The binder covers a patch of the chemotaxis protein CheW, from an Oscillospiraceae bacterium, where nonpolar side chains on neighbouring strands are bordered by loops and by the end of the chain. The binder itself is a helical miniprotein of 69 residues.

Target sequence: MEENTTQAILQASDDLSNRFLTFGIDGAVYGISLTNVLEIIGIQDITAVPNVPQHIKGLINLRGKVVPVIDTRLKMGKEERDYDSLTCIIVIDIQDMHIGLIVDRVEEVISIDLEHAAVPPKAGMEDKQFLSSVVERDNHTVLNIDLEKFMADDLRQY

Starting binder sequence: MSLAEFERREGPGQLRLLRWLWRQAKKYAAEDPDSEEARAYRSILEQIRRDEEFSEILREVLAEFEREQ

A model of the two together, with the target as the first chain:
């Protein structure tokens, strides 16, 4: 019994894969796995890169490294909007690339019971094929993003 | 250092991005060195070369790319 309790504690301390960072885009709440999140920073000056898709806003210097930044609204096919004091860049690590995702605002970190997460319906969400799950939480829905699907075309470019 | 050593230390993503930037700058300079695109990519690479806030490792990688010509 005590050996099983020790295993459970160790597994609980290593179970970060069910934690998600949530953020807002156009009034909807999305989530990404915390395992991909390196840090969250405020908007900063972006050096434009010519002749790339519009959602690729350019490059930032993050502590001596070059990091491309993507406007998540534009990536989702939504209208561009001006950035403000709530605008954040979520820096993610995906396929050994550091990429910044510009979002309207960061919300919170949540734990998701993956056994009860719904699979997104394909009907009515054809333009959201990048979702991995949908979770109801109190009075709002969290739309979890499959970052590999969401970023596939951008990662192919480099 | 070697590009393989850089990749092990900084990860392959920085190497891929810098190589892509260098290729774009070369491409547009060959097509029309006075184009908006050629000037923009050239400016990006010069910023990396001269700005002390960028890491020394990035500058070493760019120098190695230029020697590969």
């Amino acid at each position: 019994m005590e050996e099983n309790t020790t295993q459970a504690i160790l597994q609980a301390s290593d179970d970060l894969s069910n934690r998600f960072l949530t953020f807002g885009i156009d009034g909807a709440v999305y989530g990404i796995s915390l395992t991909n999140v390196l840090e969250i920073i405020g908007i900063q000056d972006i050096t434009a890169v010519p002749n790339v898709p519009q959602h690729i806003k350019g490059l930032i210097n993050l502590r001596g490294k070059v990091v491309p930044v993507i406007d998540t609204r534009l990536k989702m096919g939504k209208e561009e909007r001006d950035y403000d004091s709530l605008t954040c860049i979520i820096v993610i690590d995906i396929q050994d690339m550091h990429i910044g995702l510009i979002v309207d605002r960061v919300e919170e970190v949540i734990s998701i019971d993956l056994e009860h997460a719904a699979v997104p319906p394909k009907a009515g969400m054809e333009d959201k094929q990048f979702l991995s799950s949908v979770v109801e939480r109190d009075n709002h829905t969290v739309l979890n993003i499959d970052l590999e699907k969401f970023m596939a075309d951008d990662l192919r470019q480099y | 250092m070697s590009l393989a050593e850089f990749e092990r230390r900084e990860g392959p993503g920085q190497l891929r991005l810098l190589r892509w930037l260098w290729r774009q700058a070369k491409k547009y300079a060959a097509e029309d060195p006075d184009s908006e695109e050629a000037r923009a990519y050239r400016s990006i690479l010069e910023q990396i070369r001269r700005d002390e806030e960028f890491s020394e490792i990035l500058r070493e990688v760019l120098a190695e790319f230029e020697r590969e010509q």

The structures come from models, and every effect on binding is computed from those modelled interfaces rather than measured.

At the start, the binder's second helix lays Leu17, Trp20 and Leu21 across the target's Val49, Val52, Leu59, Val66, Pro68 and Tyr158. Its third helix meets the target loop around Pro50, and the loop that follows reaches the target's Asn61. Each mutant is made from the template, the best design so far, and compared with it.

The first mutant changes Asp51 to Leu and Leu58 to Val. Asp51, in the loop after the third helix, grazes the target's Asn61, while Leu58, in the fourth helix, brushes the target's Gly64 and Val66. Predicted affinity falls, and the template stays. Leu51 packs against Asn61, but Val58 makes no lasting contact and the binder's Leu17 loses the target's Pro68. Leucine may be a poor partner for a polar amide, or valine may unsettle the helix; the pair does not separate these possibilities.

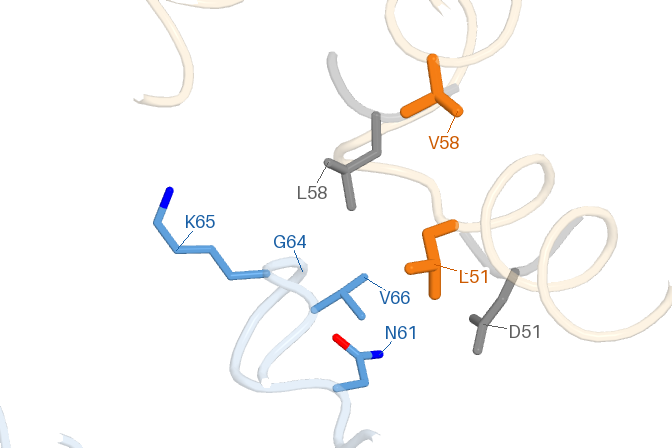
Asp51 to Leu and Leu58 to Val near the target's Asn61, Gly64, Lys65 and Val66, with old side chains in gray, new ones in orange and target residues in blue. Here and below, any dashes link polar atoms that lie close in one sampled model; the description keeps to bonds found in a majority of the models.

Next come Leu17 to Val and Glu37 to Asp. Leu17, in the second helix, rests on the target's Val66, Pro68 and Tyr158, and Glu37, in the third, lies against the target's Pro50. This mutant is predicted to bind much more weakly. Val17 keeps Pro68 and Tyr158 but misses Val66, and Asp37 no longer holds Pro50. The binder shifts, losing its backbone hydrogen bonds with the target's Gln95 and Asp96 and finding the target's His98 instead. Both side chains are a carbon shorter, so lost reach is a plausible cause at either site.

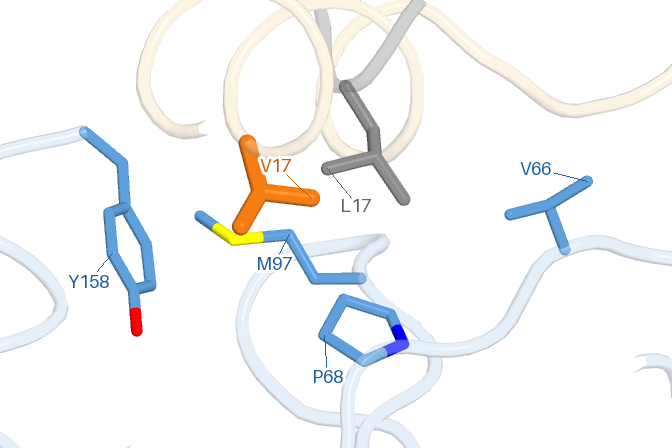
Leu17 to Val, with the target's Val66, Pro68, Met97 and Tyr158.

Another mutant combines Gln14 to Phe with Tyr41 to Phe. Gln14, in the second helix, packs against the target's Lys65 and hydrogen-bonds to the backbone of Val66. Tyr41, in the third, covers the target's Val49 and Pro50 and hydrogen-bonds to the Pro50 backbone. Predicted affinity is far lower. The model cannot place this binder reliably, so its contacts are unknown. Phenylalanine has neither an amide nor a hydroxyl, and the missing hydrogen bonds probably matter, though the blame cannot be divided.

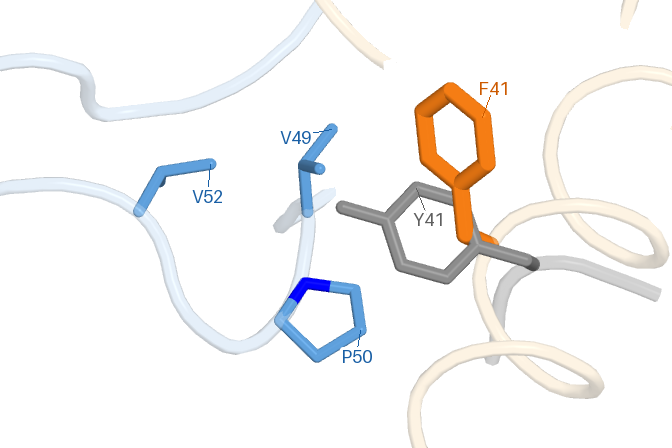
Tyr41 to Phe, with the target's Val49, Pro50 and Val52.

Glu37 to Lys is then paired with Asp51 to Ala, replacing the glutamate that rests on the target's Pro50 and the aspartate at the fringe of the target's Asn61. The pair is expected to hurt. Lys37 only skims the target's Pro50 and Asn51, Ala51 remains marginal, and the binder's Phe54 loses the target's Val66. Looser packing may account for the decline. Both mutants lacking Asp51 have fared worse, as have both lacking Glu37, but always with a second edit present.

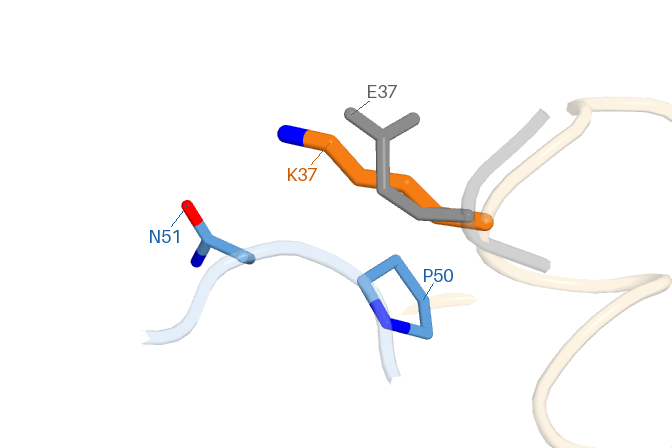
Glu37 to Lys beside the target's Pro50 and Asn51.

Gln14 to Ile is made alone, at the residue that lies along the target's Lys65 and bonds to the Val66 backbone. Predicted affinity falls steeply. Ile14 scarcely reaches Val66, and both original interactions are gone. Exposed backbone on a strand needs a polar partner once water is excluded, and glutamine offers one on a flexible stem. Isoleucine and phenylalanine cannot, which likely explains this result and may explain the earlier one.

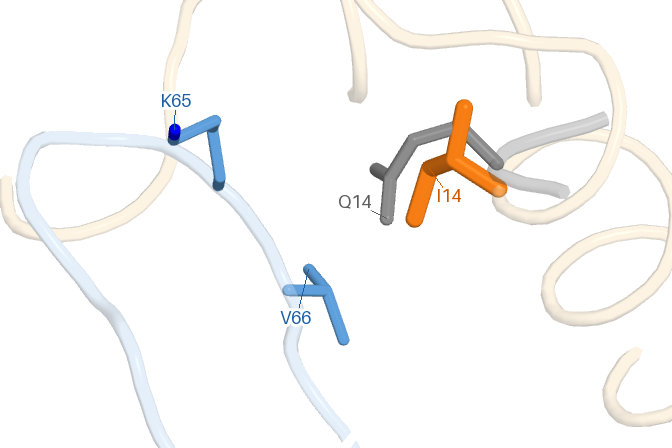
Gln14 to Ile, with the target's Lys65 and Val66.

Leu58 to Lys puts a charge in the fourth helix, where leucine lightly touches the target's Gly64 and Val66. Predicted binding is essentially unchanged, and the template is kept. Lys58 hydrogen-bonds to the Gly64 backbone, and the binder gains bonds from the Glu10 backbone to the target's Lys65 and from Asp51 to the target's Asn61. Such bonds at an exposed rim may do little more than replace bonds to water.

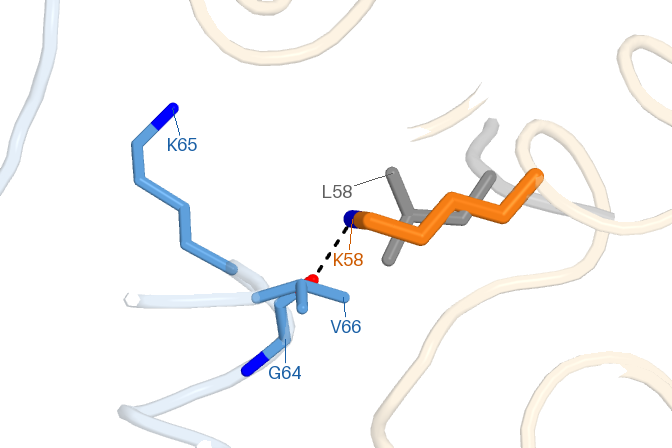
Leu58 to Lys near the target's Gly64, Lys65 and Val66.

Two edits in the third helix follow, Ile44 to Ser and Ile48 to Leu. Ile44 sits on the target's Val49, and Ile48 on its Val66. Predicted affinity holds about level, so neither edit is adopted. Ser44 meets the target's Pro50, Leu48 has no consistent partner, and the binder settles into a different position. It gives up its hold on the target's Gln95 and Asp96, while its Arg9 and Gln14 bond to the backbone of the target's Gly64 and His98, respectively. The new interactions appear to offset the old.

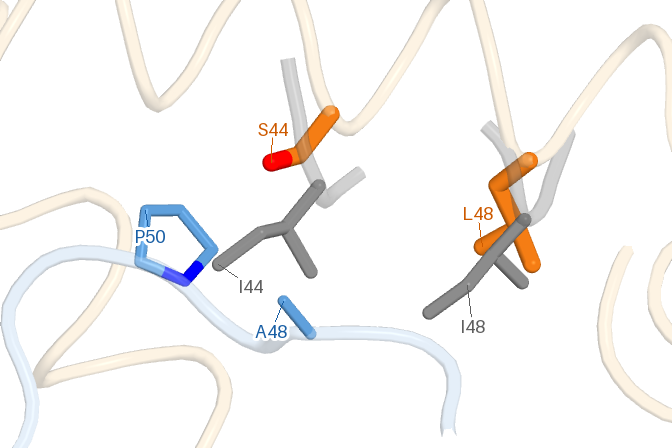
Ile44 to Ser and Ile48 to Leu by the target's Ala48 and Pro50, with the old binder laid onto the new pose.

Glu53 to Gly removes a side chain from the loop after the third helix, one that only grazes the target's Asn61 and Gly64. Predicted affinity rises, and this mutant becomes the template. Gly53 forms a hydrogen bond with the target's Gly64, backbone to backbone. Glycine permits backbone angles that other residues resist, which may help the loop approach the target in this sequence context.

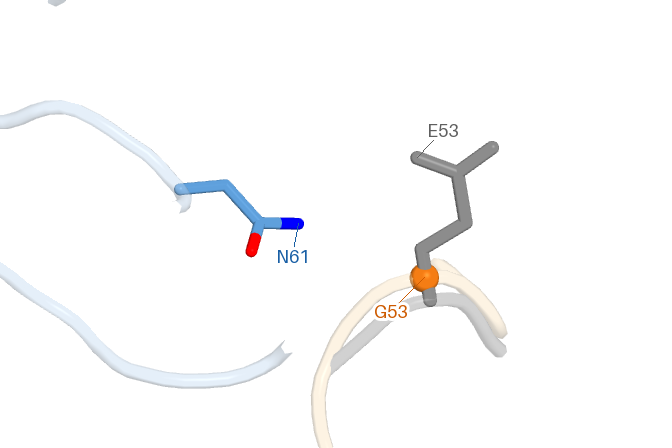
Glu53 to Gly beside the target's Asn61.

On the new template, Leu17 to Pro is joined by Trp20 to Met. Both sit in the second helix, the leucine on the target's Val66, Pro68 and Tyr158, the tryptophan on its Val49, Val52 and Tyr158. Predicted binding is sharply reduced. Pro17 touches the target's Pro68 and Met97, and Met20 retains only Tyr158. New bonds from the binder's Arg16 to the backbone of the target's Leu155 and Tyr158 do not compensate. Uncovering the target's valines is a likely cost, and proline may also distort the helix.

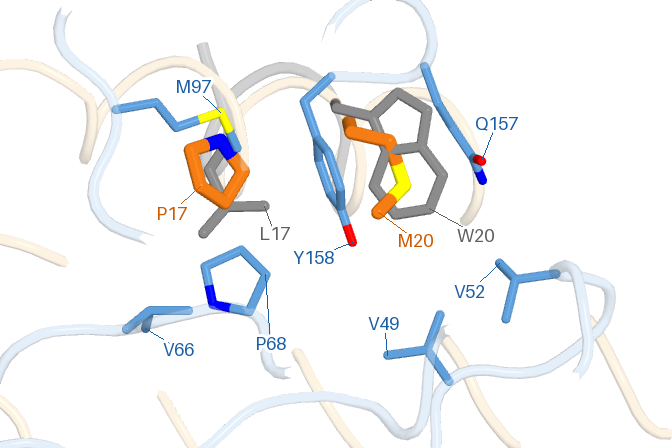
Leu17 to Pro and Trp20 to Met, with the target's Val49, Val52, Val66, Pro68, Met97, Gln157 and Tyr158.

Arg39 to Lys, in the third helix, and Ile57 to Ser, in the fourth, alter residues with no regular contact with the target. Predicted affinity is higher, and both edits pass into the template. Neither new side chain engages the target, but the binder's Ser55 gains a hydrogen bond to the backbone of the target's Gly64. The effect is presumably indirect, perhaps a better setting of the loop, and cannot be assigned to either edit alone.

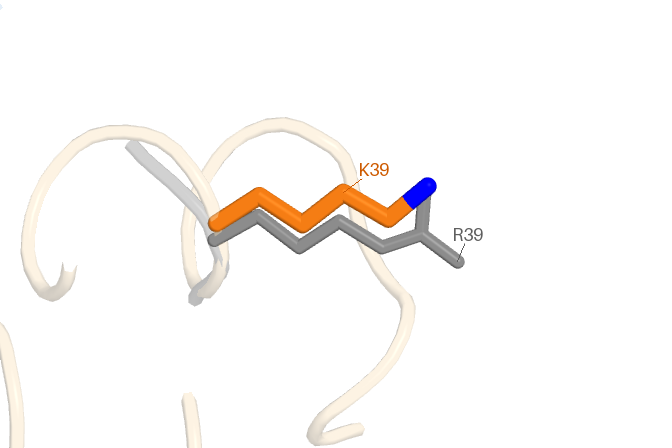
Arg39 to Lys, with no target residue close enough to be drawn.

Gly13 to Arg adds a long side chain near the start of the second helix, where the glycine backbone hydrogen-bonds to the backbone of the target's Asp96. The edit is expected to hurt badly. Arg13 bonds to the target's Gln95 and Leu155 and packs against Gln95 and Met97, yet the Asp96 bond disappears. The binder's Pro12 also leaves Asp96, and its Gln14 leaves the target's Lys65. A side chain here seems to prevent a close approach that is worth more than the added contacts.

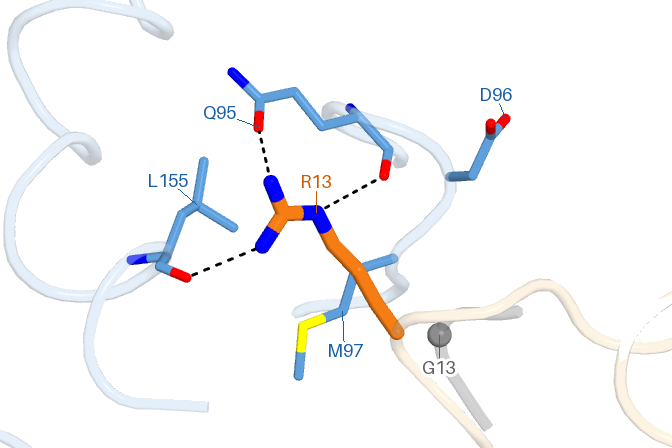
Gly13 to Arg among the target's Gln95, Asp96, Met97 and Leu155.

The next mutant carries Gly13 to Asn and Phe54 to Gln. Gly13 supplies the backbone bond to the target's Asp96, and Phe54, in the loop, packs against the target's Asn61, Lys65 and Val66. The result is predicted to bind far more weakly. Asn13 rests on the target's Met97 without that bond, and Gln54 merely brushes the target's Gly64. The binder's Gly53 and Ser55 lose backbone hydrogen bonds to the target as well. Crowding at position 13 and lost packing at position 54 could each contribute.

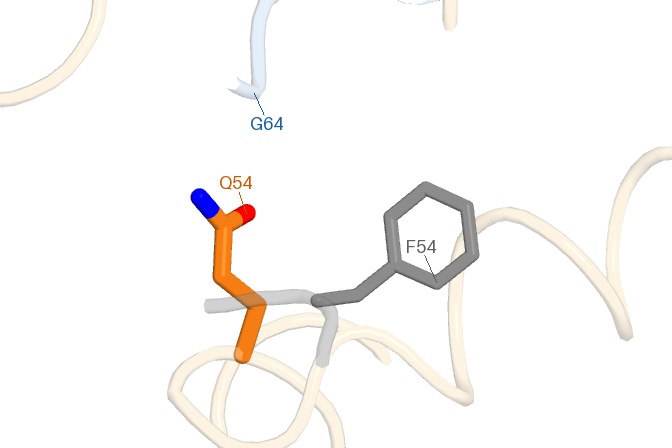
Phe54 to Gln near the target's Gly64, with the old binder laid onto the new pose.

Val61 to Ile adds one carbon to a fourth-helix residue that has no persistent contact with the target. Predicted binding is improved, making this the template. Ile61 also stays clear of the target, while the backbone of the binder's Glu10 gains a hydrogen bond to the target's Lys65. That bond appeared with Lys58 too, without benefit, so the contacts do not explain the gain. Better packing within the binder is one possibility.

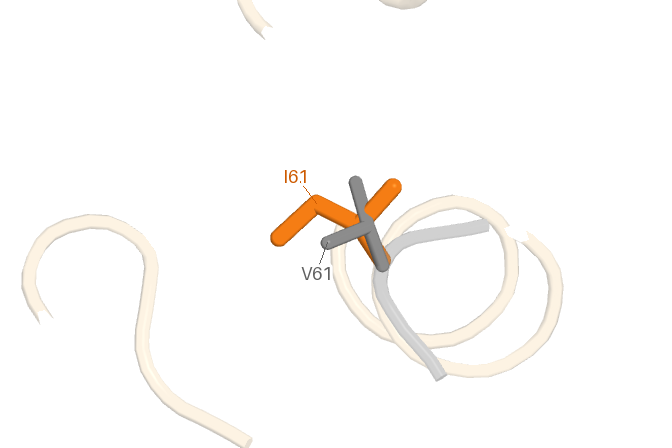
Val61 to Ile, with no target residue near enough to be drawn.

Phe54 to Thr, on its own, replaces the ring that lies over the target's Asn61, Lys65 and Val66. Predicted affinity falls a long way. Thr54 hydrogen-bonds to Asn61 but loses the packing. Elsewhere, the binder's Leu17 parts from the target's Tyr158, its Ile44 from the target's Leu59, and its Ser55 loses a backbone bond to the target's Gly64. Taken with the glutamine variant, this suggests that the ring seats the loop and steadies the wider interface in a way smaller polar groups cannot.

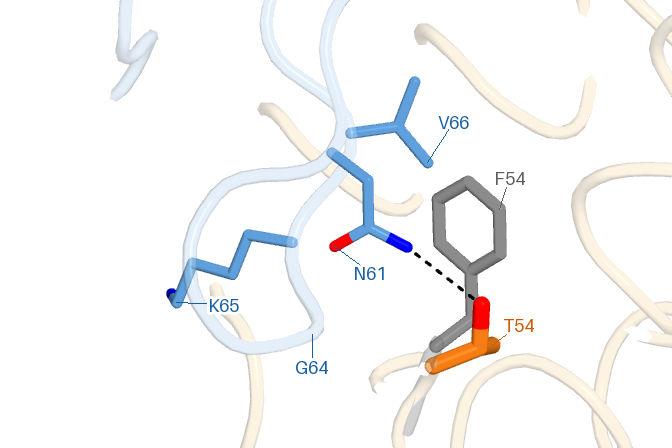
Phe54 to Thr, with the target's Asn61, Gly64, Lys65 and Val66.

Gly53 to His returns a side chain to the loop, where in the current template the glycine backbone bonds to the target's Asn61. Predicted affinity barely moves, and glycine stays. His53 makes only glancing contact with the target's Asn61 and Gly64. The backbone bond at this position is apparently dispensable in this template.

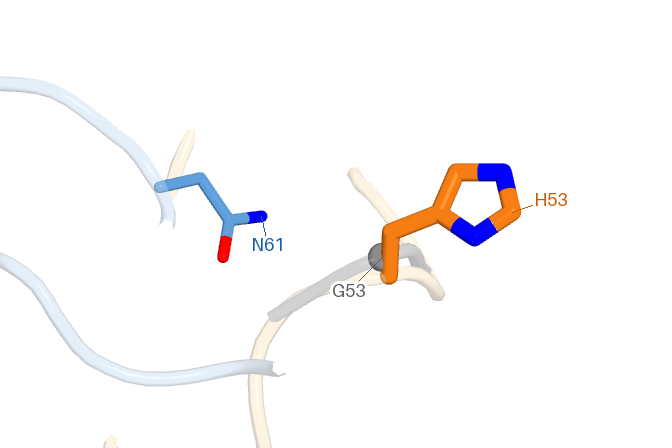
Gly53 to His beside the target's Asn61.

Gly53 to Glu restores the original residue, together with Leu58 to Phe. The glycine bonds to the target's Asn61, and the leucine skims the target's Gly64 and Val66. Predicted binding is about the same, leaving the template in place. Glu53 and the binder's Asp51 both hydrogen-bond to Asn61, Phe58 remains peripheral, and the binder's Ser55 loses its bonds to Gly64. The loop seems able to trade one set of polar contacts for another. Glycine's earlier advantage may depend on its surroundings, or Phe58 may mask its loss.

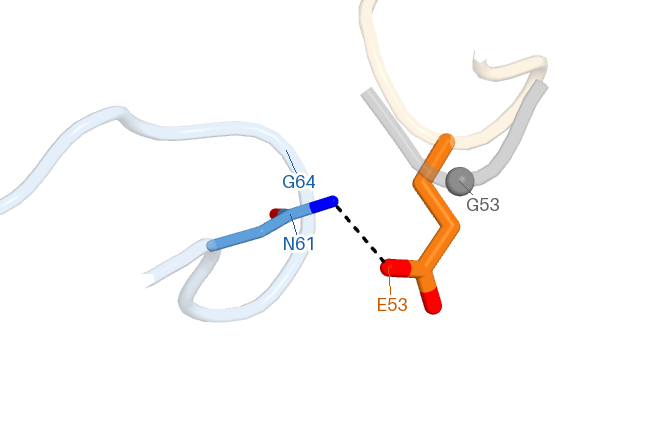
Gly53 to Glu, with the target's Asn61 and Gly64.

The best design overall carries Arg39 to Lys, Glu53 to Gly, Ile57 to Ser and Val61 to Ile. It is predicted to bind much more tightly than the starting design, and its interface is modelled with confidence.

Final binder sequence: MSLAEFERREGPGQLRLLRWLWRQAKKYAAEDPDSEEAKAYRSILEQIRRDEGFSESLREILAEFEREQ

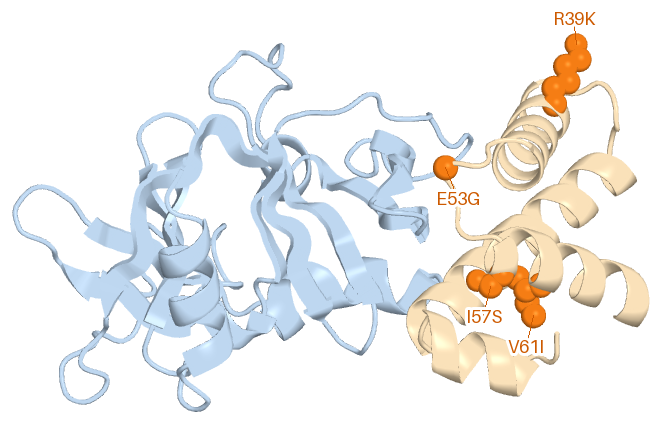
The whole final complex, with the target in pale blue, the binder in pale orange and the side chains that differ from the start as orange spheres.

For this target, the predictions favor large hydrophobic side chains over the nonpolar patch, held in register by hydrogen bonds to the target's backbone. The clearest preferences on the binder are glycine at 13 for a close approach to the target's Asp96, glutamine at 14 for the backbone of the target's Val66, and phenylalanine at 54 over the target's Asn61, Lys65 and Val66. Paired edits also support keeping Leu17 and Trp20 on the central patch, and Glu37 and Tyr41 at the target's Pro50.

The changes to avoid are a side chain at binder position 13, a nonpolar residue at 14, a smaller polar residue at 54, and probably shorter residues or proline in the middle of the second helix. Positions 53 and 58 accept varied chemistry, and extra hydrogen bonds there do not reliably raise predicted affinity. The predicted gains come from the loop and from helix positions away from the target, with the central contacts left intact.